# Editing a nanobody against an AraC/XylS-type domain

The target, an actinomycete protein with an AraC/XylS-type helix-turn-helix domain: MDYLRRIGTSGRSGLDVPADIHRTFREQTGMSFARWCYAARMRIARDMLTGGAKPSAVSRRVGYAHLPTFSAAFTRFHGLSPRDYQERETGKA

The starting nanobody, or binder: DVQLQASGGGSVQAGGSLRLSCVASQNISSIDGVGWYRQVPGSQRERVALIMDGSPRYAGSVEGRFTISRDNAKNSIYLQMNNLKPEDSAVYYCRAADDDLYWGQGTQVTVSS

The site centers on target residues 47–61, where a loop (Gly52, Ala53, Lys54) joins two helices, and extends to the helix and tail at 86–92. Numbering is sequential along each chain, with no antibody scheme, and residues belong to the binder unless marked as the target's. All structures and binding outcomes are computed predictions, not measurements. Each trial edits the parent sequence, meaning the best design so far.

## Trial 1

Q: Asp32 in CDR1 packs against target Lys54 and forms a salt bridge with it. Is Asp32 to Pro predicted to bind better, worse or the same?

A: Far worse, and no reliable pose emerges. Proline cannot pair with lysine's charge, and its ring may also distort the loop.

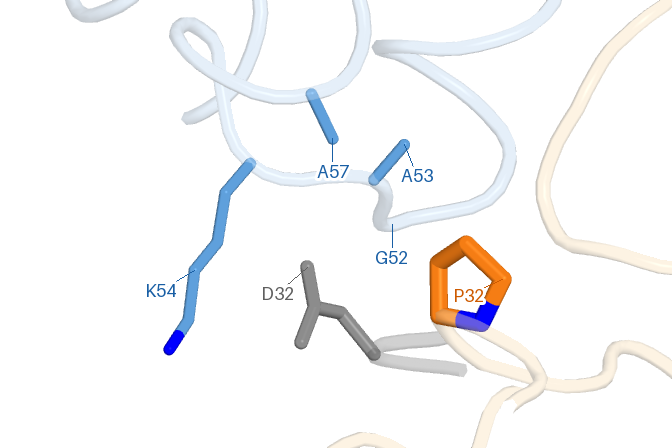
Asp32 to Pro overlaid on the parent's pose near target Ala53 and Lys54, with the old side chain gray, the new orange and target residues blue. Each close-up shows one of several predicted models, with close polar atoms joined by dashes; only those that persist from model to model count as bonds in the text.

## Trial 2

Q: Asp98 in CDR3 grazes target Met48. What does Asp98 to His, together with Asp32 to Pro at the target Lys54 contact, do to the interaction?

A: It is predicted to loosen greatly, again without a dependable pose. Proline alone does as much, so this says little about histidine.

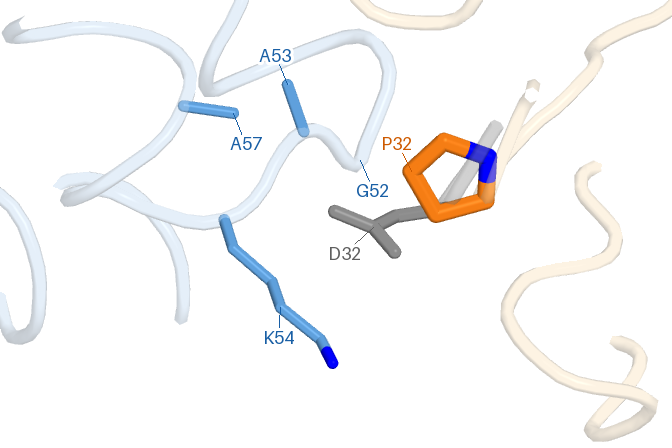
Asp32 to Pro overlaid on the parent's pose near target Ala53 and Lys54.

## Trial 3

Q: Tyr58 in CDR2 brushes target Lys92 and Ala93. Does Tyr58 to Asp cost any binding?

A: Yes, predicted binding drops and the pose becomes uncertain. Such faint contacts do not explain the loss.

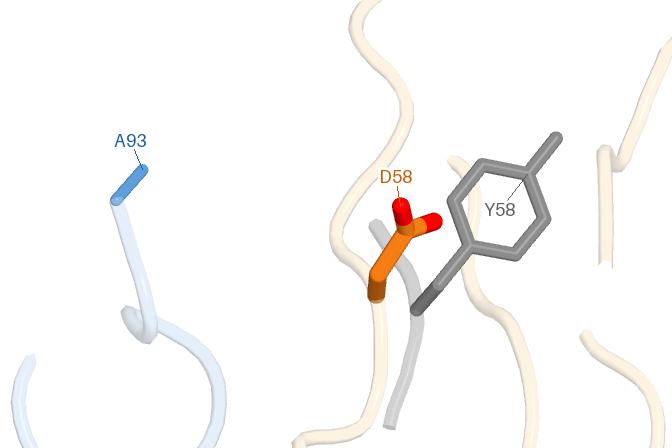
Tyr58 to Asp beside target Ala93.

## Trial 4

Q: Asp53 in CDR2 just reaches target Lys54, while Tyr102 in CDR3 has no steady contact. Do Asp53 to Glu and Tyr102 to Arg weaken or strengthen the grip?

A: They strengthen the predicted grip, and both enter the parent sequence. Glu53 packs against target Lys54 and forms a salt bridge with target Arg83. Arg102 makes no lasting contact, though Leu101 now meets target Asp47. Glutamate's extra methylene plausibly helps it reach the basic residues, but neither edit is tested alone.

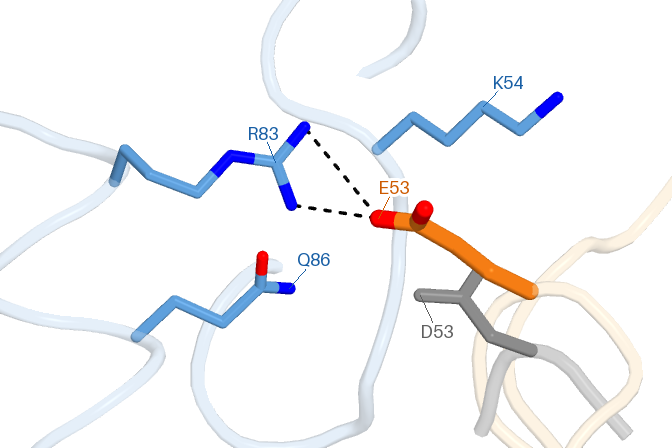
Asp53 to Glu with target Lys54, Arg83 and Gln86.

## Trial 5

Q: Tyr58 now grazes only target Lys92. Is Tyr58 to Phe better, worse or the same?

A: Better, by prediction, and it is kept. Phe58 only skims target Lys92 and Ala93. Elsewhere, Asp32 gains packing against target Ala53 and a hydrogen bond to the target Lys54 backbone, and Ala97 meets target Gly52. Asp99 loses target Arg5, and Leu101 loses target Asp47. Removing the hydroxyl may act indirectly, by shifting how the binder sits.

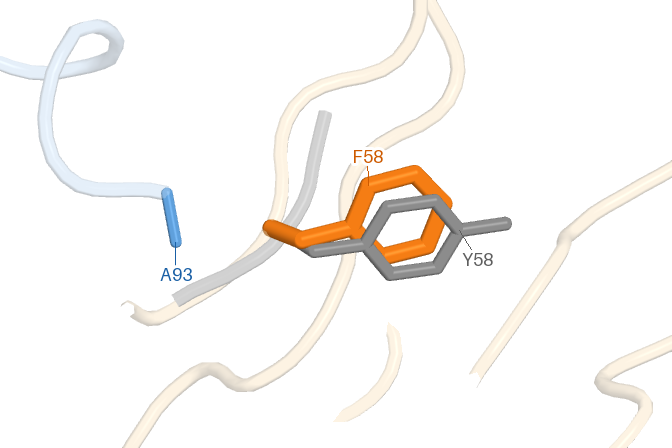
Tyr58 to Phe beside target Ala93.

## Trial 6

Q: Asp98 lightly touches target Met48, and Arg102 has no stable partner. What do Asp98 to His and Arg102 to Tyr do to the interaction?

A: They tighten it in the model, and both carry forward. His98 grazes target Met48, Ala53 and Ala57, while the restored Tyr102 stays out of contact. Asp100 gains a salt bridge with target Arg61 and Leu101 regains target Asp47, although Arg47 and Arg57 lose some contacts toward the target's tail. Removing one acid from a run of three may help CDR3 settle, but the credit belongs to the pair.

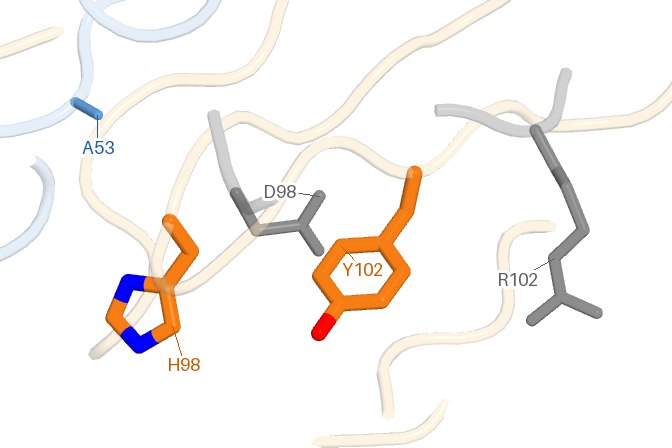
Asp98 to His and Arg102 to Tyr, with the old binder overlaid on the new pose, near target Ala53.

## Trial 7

Q: Asp32 now rests against target Ala53 and Lys54 and hydrogen-bonds to the latter's backbone. Does Asp32 to Pro cost anything here?

A: Yes, a great deal of predicted binding, and no trustworthy pose remains. Proline's side chain cannot make that hydrogen bond, and the improvements elsewhere do not compensate.

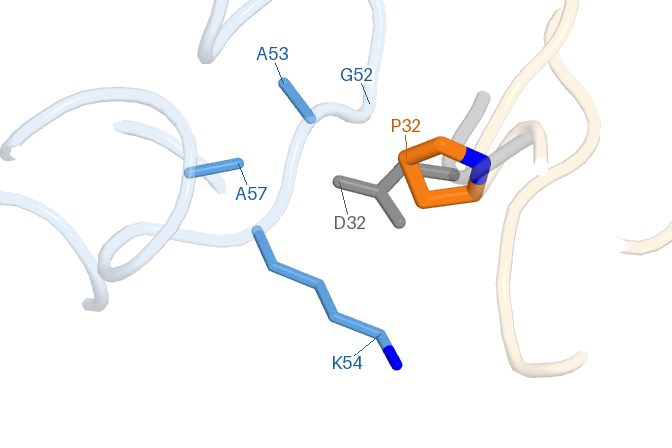
Asp32 to Pro overlaid on the parent's pose beside target residues Gly52 through Lys54.

## Trial 8

Q: Phe58 makes only glancing contact with target Ala93. Does Phe58 to Asp weaken or strengthen the grip?

A: It strengthens the modeled grip and joins the parent sequence. Asp58 has no steady contact, but Arg95 in CDR3 gains a salt bridge with target Asp47. Aspartate here lowers predicted binding in trial 3, so its effect seems indirect and dependent on the surrounding sequence.

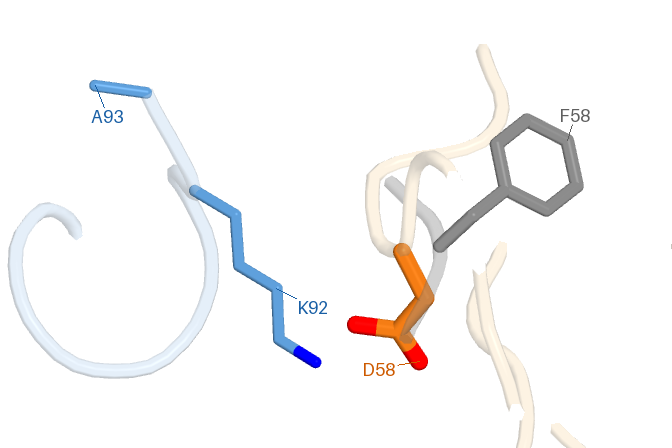
Phe58 to Asp near target Lys92 and Ala93.

## Trial 9

Q: Leu101 in CDR3 packs against target Asp47 and Met48. Is Leu101 to Met better, worse or the same?

A: Predicted binding is worse. Met101 touches the same residues, so the contacts offer no explanation. Branched leucine may fit this helix surface more snugly than flexible methionine.

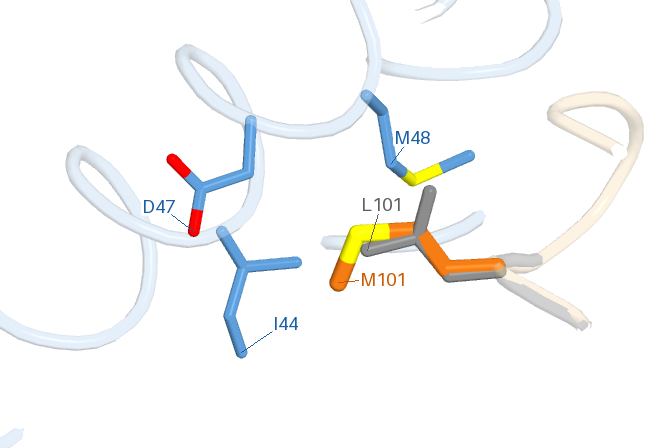
Leu101 to Met with target Ile44, Asp47 and Met48.

## Trial 10

Q: Asp32 holds target Ala53 and Lys54, while Asp99 in CDR3 brushes target Met48 and Arg61. What do Asp32 to Asn and Asp99 to Trp do to the interaction?

A: They loosen it sharply in the prediction, leaving the pose unresolved. Each removes a negative charge near a basic target residue, and tryptophan adds considerable bulk. Either could be responsible.

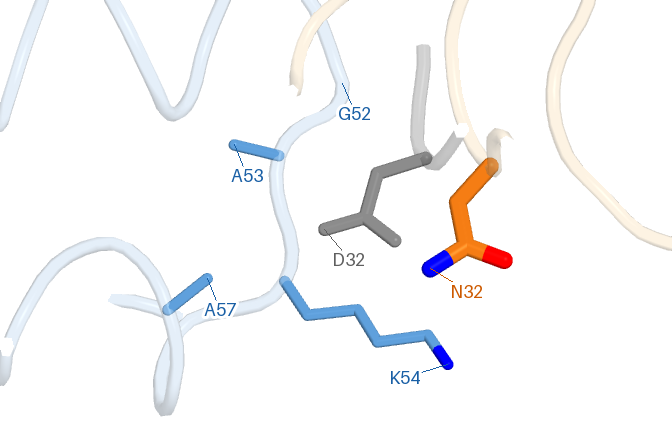
Asp32 to Asn overlaid on the parent's pose near target Ala53 and Lys54.

## Trial 11

Q: Leu50 in CDR2 lies against target Gly51 and Thr90. Does Leu50 to Gln cost any binding?

A: Yes, computed binding falls. Gln50 trades that packing for a hydrogen bond to the target Thr50 backbone, and the Arg95 salt bridge disappears. This patch probably prefers nonpolar cover to a polar amide.

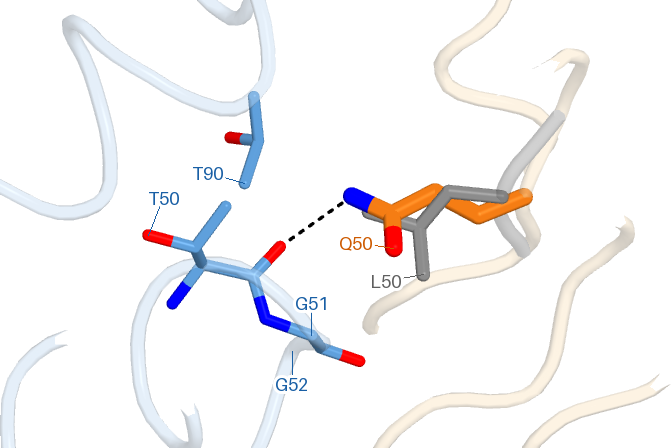
Leu50 to Gln with target Thr50, Gly51 and Thr90.

## Trial 12

Q: Asp32 packs against target Ala53 and Lys54 with its hydrogen bond intact, and Asp58 has no regular partner. Do Asp32 to Gly and Asp58 to Tyr weaken or strengthen the grip?

A: They greatly weaken the predicted grip. Gly32 only grazes target Gly52 and Ala53, Tyr58 makes no steady contact, and Arg95 lets go of target Asp47. A new backbone hydrogen bond between Gly33 and target Gly52 does not compensate. Losing the hold on target Lys54 is a likely cause, though Tyr58 may contribute.

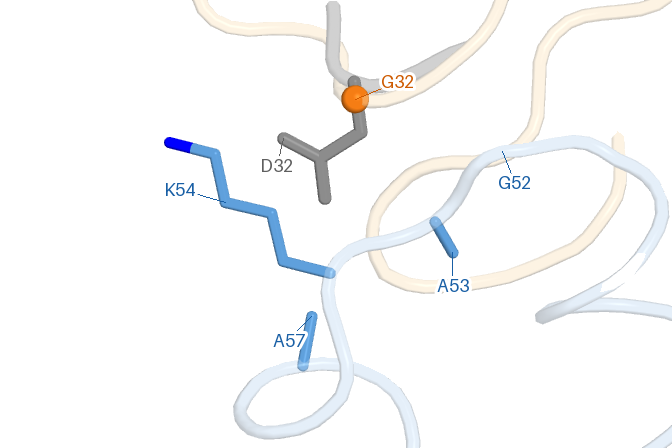
Asp32 to Gly beside target Gly52, Ala53 and Lys54.

## Trial 13

Q: Val34 in CDR1 just brushes target Gly51. Is Val34 to Thr better, worse or the same?

A: About the same in the model, so the parent sequence stays. Threonine has a similar shape and keeps the faint contact, which presumably matters little.

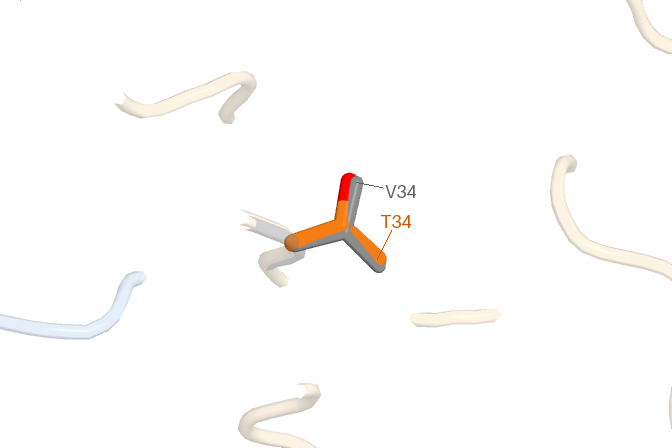
Val34 to Thr, with no target residue close enough to draw.

## Trial 14

Q: His98 skims target Met48, Ala53 and Ala57. What does His98 to Ala do to the interaction?

A: Nothing notable; the predicted interaction holds, and His98 stays. Alanine grazes the same residues, so the ring appears dispensable. Any benefit from this position in trial 6 may come from removing aspartate.

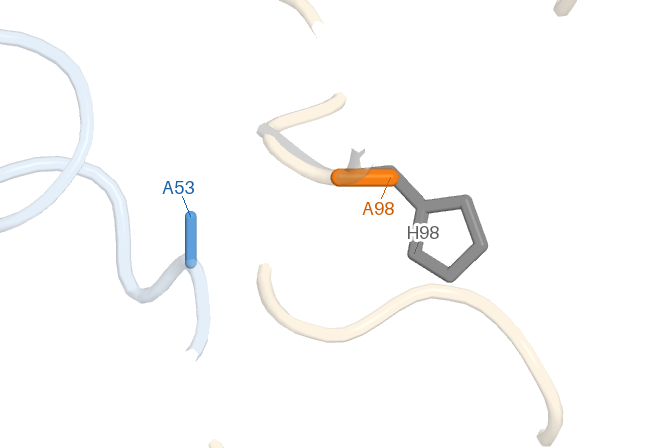
His98 to Ala beside target Ala53.

## Trial 15

Q: Arg95 has a salt bridge with target Asp47 and a hydrogen bond to its backbone, while Asp100 packs and pairs with target Arg61. Do Arg95 to Tyr and Asp100 to Ile cost anything?

A: Yes, the predicted loss is large. Tyr95 packs against target Gly51 and hydrogen-bonds to its backbone, while Leu50 loses that residue. Ile100 still touches target Arg61 but cannot complement its charge. Losing both salt bridges is a plausible cause, as is crowding by tyrosine.

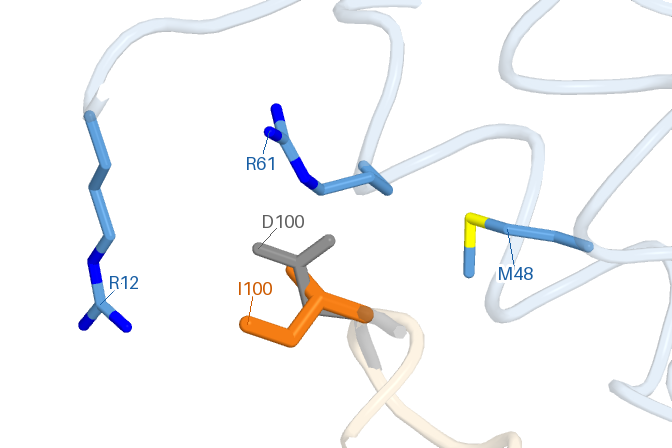
Asp100 to Ile with target Arg12, Met48 and Arg61.

## Trial 16

Q: Val34 grazes target Gly51, and Arg95 pairs with target Asp47. Do Val34 to Leu and Arg95 to Asn weaken or strengthen the grip?

A: Neither; the modeled grip is essentially unchanged, and the parent sequence stays. Both new residues only brush target Gly51. Unless leucine compensates, the Arg95 salt bridge is expendable, which suggests that trial 15 suffers from losing Asp100 or adding tyrosine's bulk.

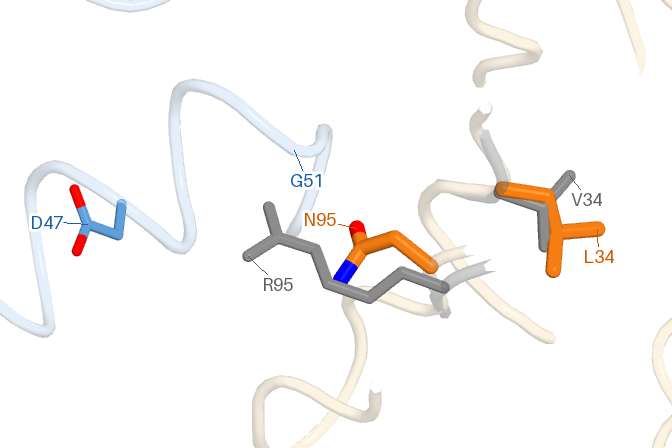
Arg95 to Asn and Val34 to Leu near target Asp47 and Gly51.

## The best design

The best design comes from trial 8: DVQLQASGGGSVQAGGSLRLSCVASQNISSIDGVGWYRQVPGSQRERVALIMEGSPRDAGSVEGRFTISRDNAKNSIYLQMNNLKPEDSAVYYCRAAHDDLYWGQGTQVTVSS

It carries Asp53 to Glu, Tyr58 to Asp and Asp98 to His. It is predicted to bind far better than the start, with a confidently modeled interface.

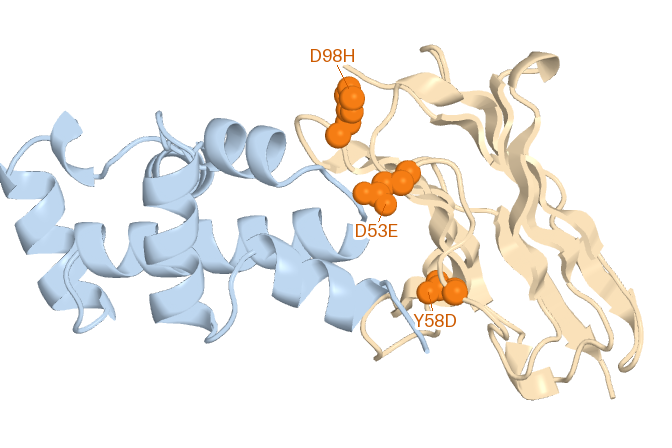
The final complex, target pale blue and binder pale orange, with side chains that differ from the start as orange spheres.

## What this target wants

The predictions favor acidic side chains facing the target's basic residues: Asp32 against Ala53 and Lys54, and, less certainly, Asp100 against Arg61. They also favor leucine at 50, covering target Gly51 and Thr90, and at 101, against target Asp47 and Met48.

Arg47, Met52, Arg57 and Ala97 also carry the interface but are never edited. Arg47 hydrogen-bonds to the target backbone at Thr50 and Glu89, Arg57 pairs with target Glu87, Met52 covers target Gly52, Gln86 and Thr90, and the small Ala97 sits against target Gly51 and Ala53.

Positions 34 and 98 tolerate some variety, Arg95 appears replaceable by asparagine, and position 58 depends on context. The predictions argue against glutamine at 50, methionine at 101, and Tyr95 combined with Ile100. Above all they disfavor replacing Asp32: proline alone is very costly, as are the combinations containing asparagine or glycine there.